Interviewer: A leucine stands out in a loop near the end of our target, a cupin domain protein from Pseudomonadota. Here are the sequences.

Target: MSMMKVLALLGALTPAAALAHDAAGHGGAAPLPVVSDVMTKALKDYPGKEITLISVDYPPGTVEPIHHHDAHAVVYVLQGTIVMGVKGGKEQTLKAGDTFYEGPDDIHTVGRNASQTEPAKFVVFILKDAKKPLVMTGP

Starting binder: DDDDEEAEKEFKEIKKLVMAYMKSVAKAQGLSKKKVKKATKKVLRKERKRFLSKDAKVTVKEYYDILYRVRKAVMAILAAQ

In silico complex, binder last:
Amino acid sequence: MSMMKVLALLGALTPAAALAHDAAGHGGAAPLPVVSDVMTKALKDYPGKEITLISVDYPPGTVEPIHHHDAHAVVYVLQGTIVMGVKGGKEQTLKAGDTFYEGPDDIHTVGRNASQTEPAKFVVFILKDAKKPLVMTGP
Amino acid sequence: DDDDEEAEKEFKEIKKLVMAYMKSVAKAQGLSKKKVKKATKKVLRKERKRFLSKDAKVTVKEYYDILYRVRKAVMAILAAQ
């Protein structure tokens, strides 16, 4: 199926899926997540702490690289099905309405769209030290 | 000077993540790991300059933007060989 026909088919899908398809180059590499920063708020009553909310689109077939947050992160799934996991834990399959928690000592080893054909979307609420980076390889 | 040291430390972590990611891309696409590693390091030198010229904190979006730019540039380098 040509890219033109696939793009026309994606026209019936979300704009995020269309953009991710163009960005990903589907010849072999898994698509990357499409991330939007929604907000960040410094917490006066918790000095040096901030909360961040991000929105994440997983195009079909997305596989995240391994990463670490020195943070508390809560995933809430809005659409589609994703697979999440931390080092030493079991993979969890998450549908819309499901949550996943990742703490400062966890290494995020599994992040993927469970579907090769349907997009997924989720938000992440992140609480961390304002001075620490959001992403790192871990301790 | 503390800001410079912190930015360098932060980019070292980003470099590790990007190198690991591109290794997985090489495996998935049957590409030479040696060629991908070399091209990735070359592109990361440019990304480092871009990263260190910024005053803004690294967001999750910026991290994924770096991943996308590196993958695109590495694939272009390999396609030209």
């Amino acid at each position: 199926m040509s890219m033109m026909k696939v793009l026309a088919l994606l026209g019936a899908l979300t704009p995020a899926a269309a953009l991710a398809h163009d960005a990903a180059g589907h010849g072999g590499a898994a698509p990357l997540p499409v991330v939007s920063d929604v907000m960040t708020k410094a917490l006066k009553d918790y000095p040096g702490k901030e909360i961040t909310l991000i929105s994440v689109d997983y195009p079909p077939g997305t596989v995240e690289p391994i990463h670490h947050h020195d943070a508390h992160a809560v995933v809430y799934v809005l659409q589609g099905t994703i697979v999440m996991g931390v080092k030493g834990g079991k993979e969890q399959t998450l549908k819309a309405g499901d949550t996943f928690y990742e703490g400062p000592d966890d290494i995020h080893t599994v992040g993927r769209n469970a579907s090769q054909t349907e997009p997924a979307k989720f938000v992440v609420f992140i609480l961390k030290d304002a001075k620490k980076p959001l992403v790192m390889t871990g301790p | 000077d503390d800001d410079d040291e912190e930015a360098e430390k932060e980019f070292k972590e980003i470099k590790k993540l990007v190198m690991a990611y591109m290794k997985s891309v090489a495996k998935a696409q049957g590409l030479s790991k040696k060629k991908v590693k070399k091209a990735t390091k070359k592109v990361l030198r440019k990304e480092r300059k871009r990263f260190l010229s910024k005053d803004a904190k690294v967001t999750v979006k910026e991290y994924y933007d770096i991943l996308y730019r590196v993958r695109k540039a590495v694939m272009a380098i390999l396609a030209a060989q």

Where does that leucine fit in?

Designer: It is the target's Leu134, which meets the binder's helix 3, while helix 1 lies against the residues just after it. All the structures and outcomes here are computed predictions, untested by experiment.

Interviewer: We begin in the binder's helix 3. Is Tyr64Glu a predicted improvement or a regression for binding?

Designer: A large regression. The tyrosine rests against the target's Pro33 and Val35 and hydrogen bonds to the target's Glu64. The variant has no reliable pose, but losing a ring and putting one acid near another plausibly explains the result. The starting design remains the current lead.

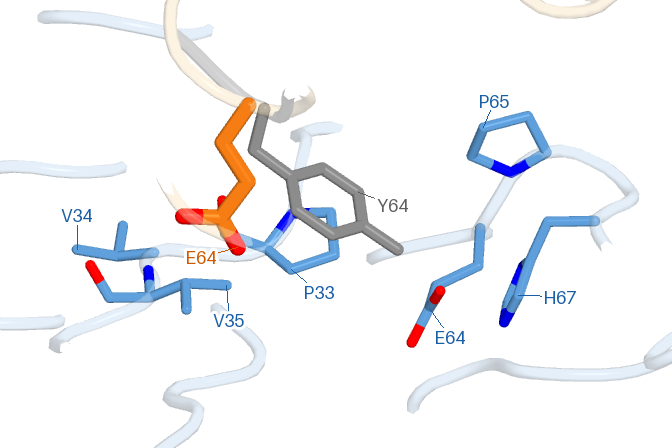
Tyr64Glu laid onto the earlier pose near the target's Pro33, Val35 and Glu64, with the old side chain gray, the new one orange and target residues blue. These views use one predicted model apiece and draw its polar contacts as dashes; the text follows the consensus of the predictions, so the two can differ.

Interviewer: Suppose someone swaps in Glu13Ser, in helix 1. Would that be an upgrade?

Designer: No, more of a wash in predicted binding. Glutamate hydrogen bonds to the target's Thr137, whereas the shorter serine only grazes Met136 and Thr137. That bond seems dispensable in this design, and Glu13 stays.

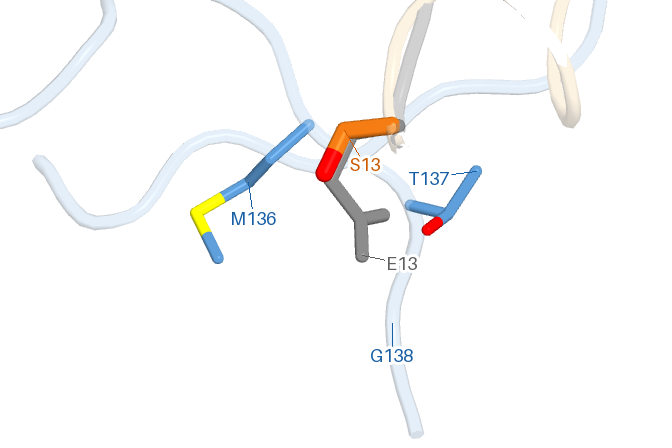
Glu13Ser beside the target's Met136 and Thr137.

Interviewer: Predict the direction in which Val60Tyr, in helix 3, shifts affinity.

Designer: Sharply upward, in the prediction. Valine touches the target's Val35, Ile54 and Leu134. Tyrosine keeps Ile54 and Leu134, reaches Thr52 and Ile126, and hydrogen bonds through its backbone to Asp37. The broad ring probably covers this largely hydrophobic patch more fully.

The pose also shifts. The binder's Glu10 now leans on the target's Leu134 and hydrogen bonds to its backbone, and the binder's Glu13 meets the target's Pro133. This variant becomes the current lead.

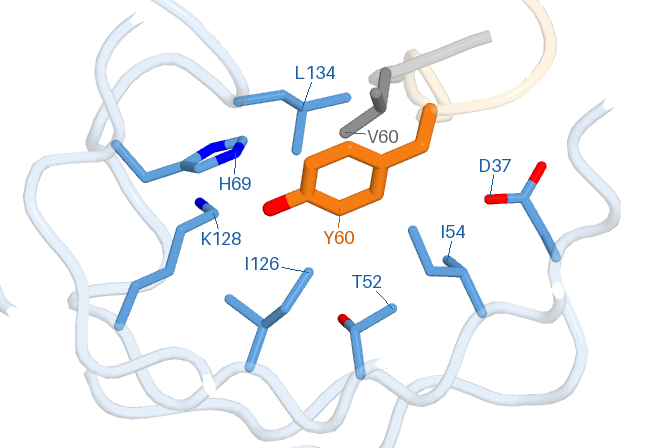
Val60Tyr among the target's Asp37, Thr52, Ile54, Ile126 and Leu134.

Interviewer: What's Ser24Thr, in helix 1, likely to do to binding?

Designer: Likely nothing. Neither serine nor threonine keeps up any contact with the target, so the added methyl group has little to act on. The edit is left behind.

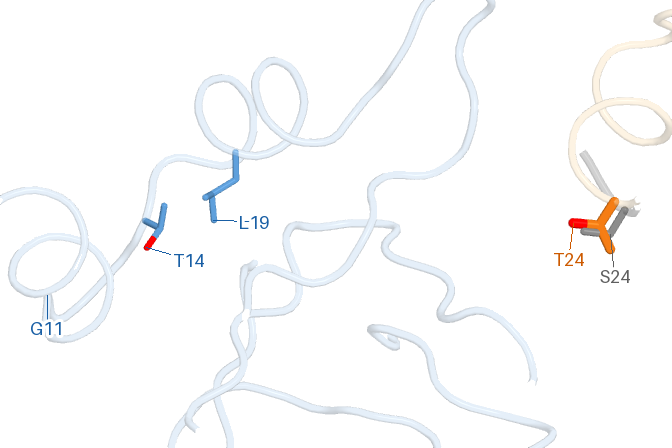
Ser24Thr with the target's Gly11, Thr14 and Leu19.

Interviewer: Is Val58Ser, in the loop before helix 3, an improvement or a regression over the current lead?

Designer: A predicted improvement. Valine sits against the target's Leu134, while serine hardly reaches it. The binder's Tyr60 gains contact with the target's Asp37, and the binder's Thr59 loses its hydrogen bond to that residue. Perhaps a smaller side chain lets the loop and helix settle better. The current lead now carries Ser58 and Tyr60.

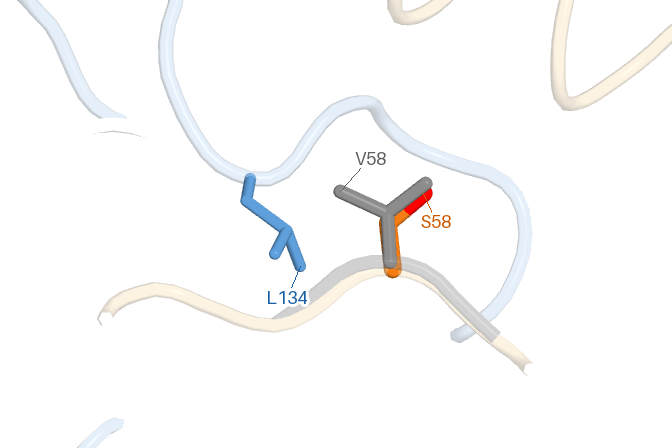
Val58Ser next to the target's Leu134.

Interviewer: Would swapping in Tyr60Asn be an upgrade?

Designer: No, a major downgrade in predicted binding. In the current lead, tyrosine spans the target's Asp37, Thr52, Ile54, His69, Ile126 and Leu134. Asparagine retains only Ile54 and Leu134, and the backbone bond to Asp37 disappears. A short polar amide seems poor cover for this surface, so Tyr60 stays.

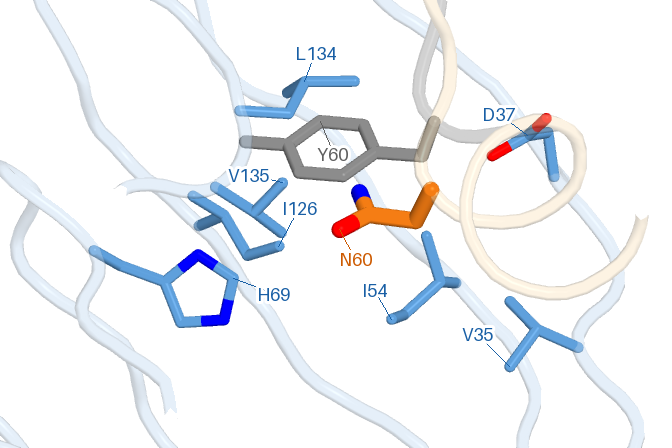
Tyr60Asn near the target's Asp37, Ile54, His69, Ile126 and Leu134.

Interviewer: Which way does Tyr60Arg shift affinity?

Designer: Downward; affinity likely drops steeply. The variant cannot be placed on the target with confidence, so its contacts are unknown. Arginine has length, but I suspect its charge is costly among the isoleucines and leucine that the ring covers. The edit is dropped.

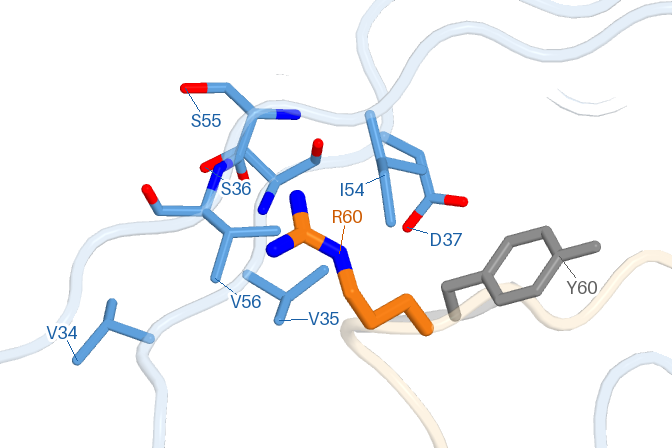
Tyr60Arg laid onto the earlier pose near the target's Val35, Asp37 and Ile54.

Interviewer: What's Tyr60Met likely to do to binding?

Designer: Likely diminish it, though less severely than asparagine or arginine. Methionine preserves the backbone bond to the target's Asp37 and touches Ile54, His69 and Leu134, but misses Thr52 and Ile126. The binder's Glu10 lets go of Leu134, and its Lys57 comes close to the target's like-charged Lys128. A flexible hydrophobic chain appears to be only a partial substitute, and tyrosine remains.

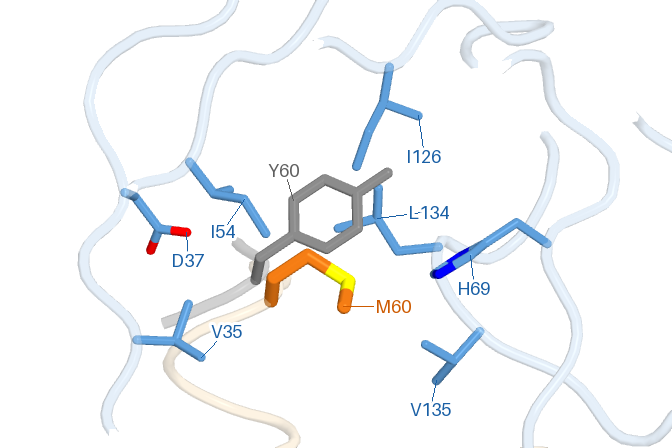
Tyr60Met among the target's Asp37, Ile54, His69 and Leu134.

Interviewer: Further along helix 3, is Leu67Trp an improvement or a regression?

Designer: A large predicted regression. Leucine lightly brushes the target's Leu32 and Pro65. Tryptophan presses against Pro65, but the binder's Glu10 loses its hold on the target's Leu134, and Tyr60 loses its close fit against the target's Asp37. The bulky ring may nudge the binder out of position. Leu67 stays.

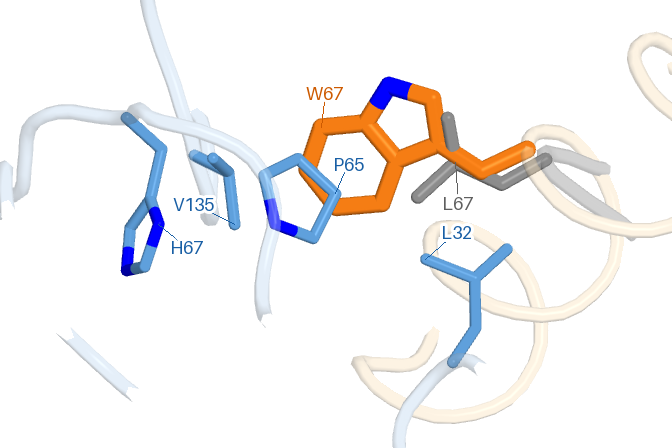
Leu67Trp beside the target's Leu32 and Pro65.

Interviewer: Suppose this round brings Ser58Glu into the loop. An upgrade?

Designer: No, a predicted downgrade. Both side chains only skim the target's Leu134, so the contacts don't explain the difference. Glutamate's extra size or charge may suit the loop less well. Serine is kept.

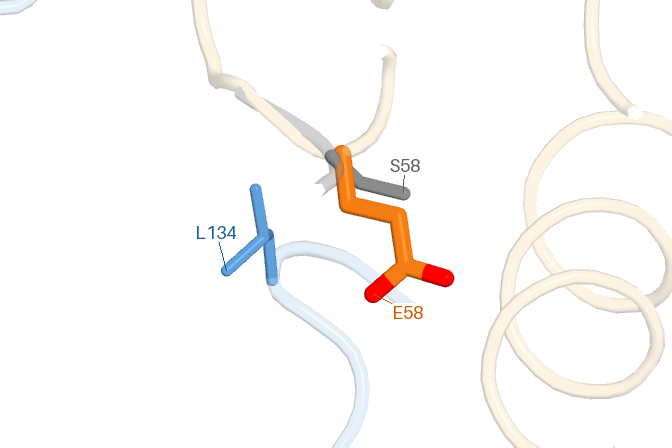
Ser58Glu next to the target's Leu134.

Interviewer: Predict how Glu6Asp, early in helix 1, shifts affinity.

Designer: In neither direction; affinity is likely unchanged. Either acid makes only glancing contact with the target's Lys131. Shortening a peripheral side chain while preserving its charge seems to matter little, and the current lead stands.

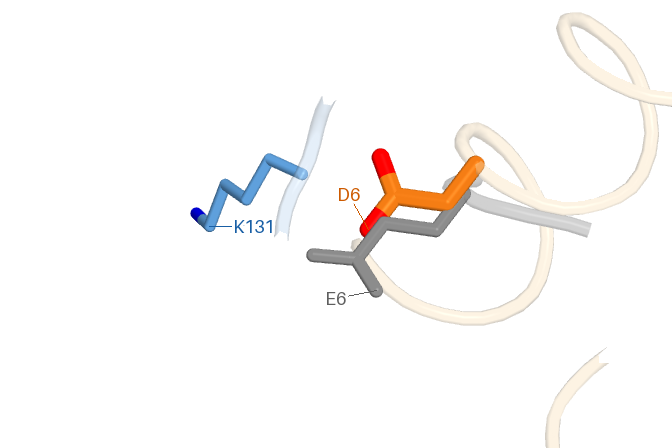
Glu6Asp near the target's Lys131.

Interviewer: What's Arg71Gly, in helix 3, likely to do to binding?

Designer: Likely weaken it. Arginine lies along the target's Ala29 and Leu32 and hydrogen bonds to the backbone of Ala30. Glycine gives all that up for a faint touch on the target's His26. The lost grip on this loop probably matters, and glycine also tends to loosen helices. Arg71 is retained.

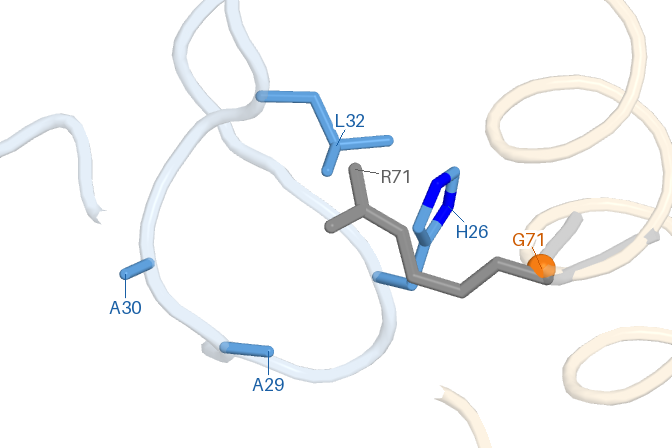
Arg71Gly with the target's His26, Ala29, Ala30 and Leu32.

Interviewer: Is Ser58Leu an improvement or a regression over the current lead?

Designer: A large regression in predicted binding. Leucine makes firmer contact with the target's Leu134 than serine does, and new hydrogen bonds appear elsewhere. However, the binder's Glu10 loses both Pro133 and Leu134 on the target. Since serine also outperforms valine and glutamate, I infer that this position favors a small side chain. Ser58 remains.

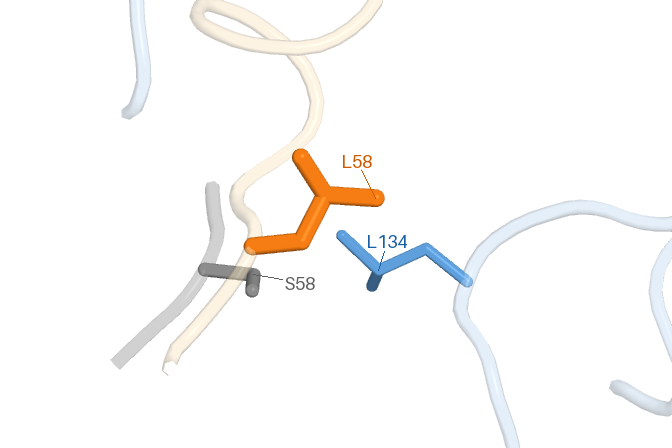
Ser58Leu beside the target's Leu134.

Interviewer: Would Glu13Tyr, in helix 1, be an upgrade?

Designer: No, it is predicted to be a big downgrade. Glutamate now touches the target's Pro133 and Met136 and hydrogen bonds to the backbone of Thr137. Tyrosine keeps only Pro133, and the binder's Glu10 parts from the target's Leu134. Serine was tolerated here in the starting design, so bulk may be more to blame than the lost bond. Glu13 stays.

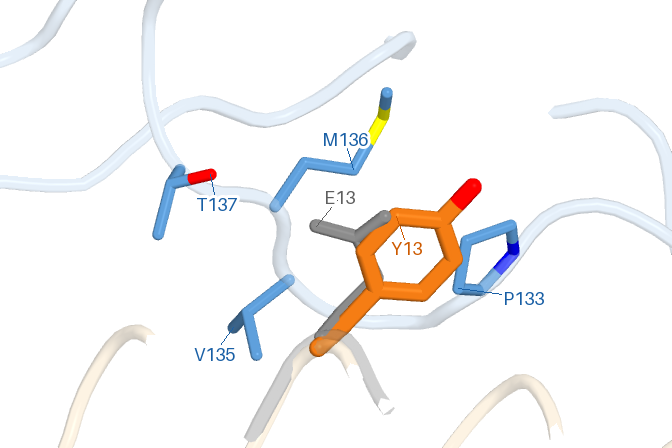
Glu13Tyr near the target's Pro133, Met136 and Thr137.

Interviewer: In which direction does Tyr60Gln move affinity?

Designer: Downward; affinity likely falls a long way. Glutamine touches just the target's Val35 and Ile54, giving up the ring's wider reach and the backbone bond to Asp37. The binder's Glu10 and Glu13 lose contacts too. Glutamine is about as long as methionine yet costs more, which suggests that hydrophobic character matters alongside size. The edit is not carried forward.

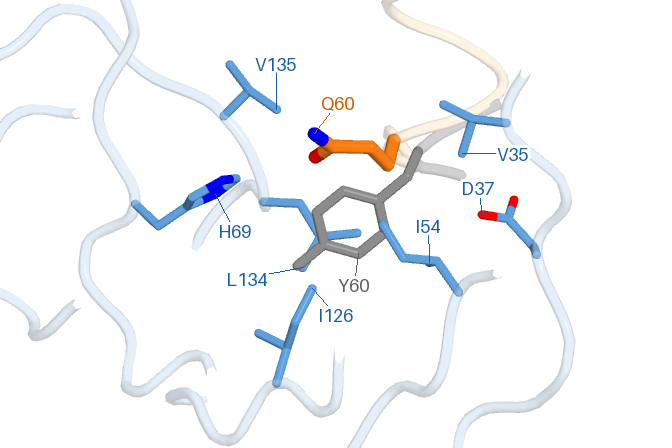
Tyr60Gln near the target's Val35, Asp37, Ile54 and Leu134.

Interviewer: What's Lys61Val, in helix 3, likely to do to binding?

Designer: Likely diminish it greatly. Lysine rests on the target's Val35, with its backbone hydrogen bonded to Asp37. Valine touches Val35, Ser36 and Asp37, but that bond vanishes, as does the one from the binder's neighboring Tyr60. A side chain branched so close to the backbone may disturb the way the helix begins against this strand. Lys61 is kept.

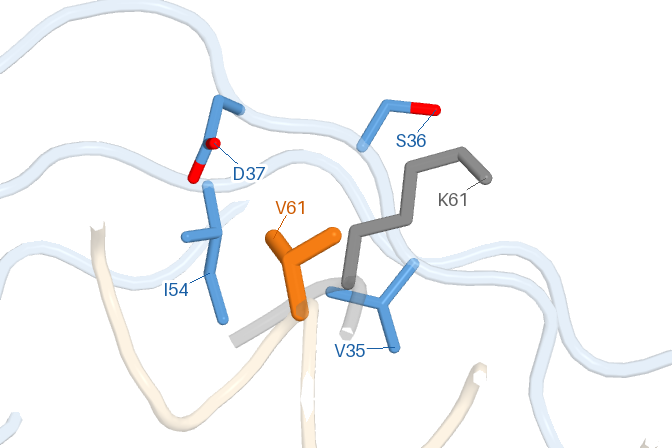
Lys61Val against the target's Val35, Ser36 and Asp37.

Interviewer: Which design comes out best overall?

Designer: The one carrying Val60Tyr and Val58Ser. It has a confidently modelled interface and is predicted to bind far better than the start.

Final binder: DDDDEEAEKEFKEIKKLVMAYMKSVAKAQGLSKKKVKKATKKVLRKERKRFLSKDAKSTYKEYYDILYRVRKAVMAILAAQ

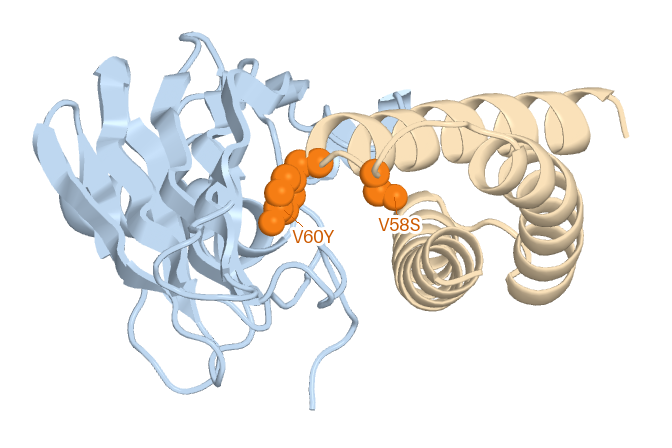
The final complex, with the target pale blue, the binder pale orange and the side chains that differ from the start as orange spheres.

Interviewer: So what does this target want from a binder?

Designer: The predictions favor tyrosine at binder position 60, covering the target's Thr52, Ile54, His69, Ile126 and Leu134. Smaller, flexible or charged alternatives all fare worse. They favor a small serine at 58, and lysine over valine at 61, with the backbones of 60 and 61 bonding to the target's Asp37.

Further along helix 3, they favor Tyr64, with its ring and hydrogen bond, and the long Arg71 reaching the target's loop around Ala30. In helix 1, the binder's Glu10, Glu13 and Leu17 line the target's stretch from Pro133 to Thr137, although Glu10 and Leu17 are never edited directly. Conservative changes at 6 and 24 make little difference.

The predictions argue against bulky replacements at 13, 58 and 67, an acid at 64 and glycine at 71. A closer local contact can come at the expense of others, and many of the weaker variants loosen the hold of the binder's Glu10 on the target's Leu134.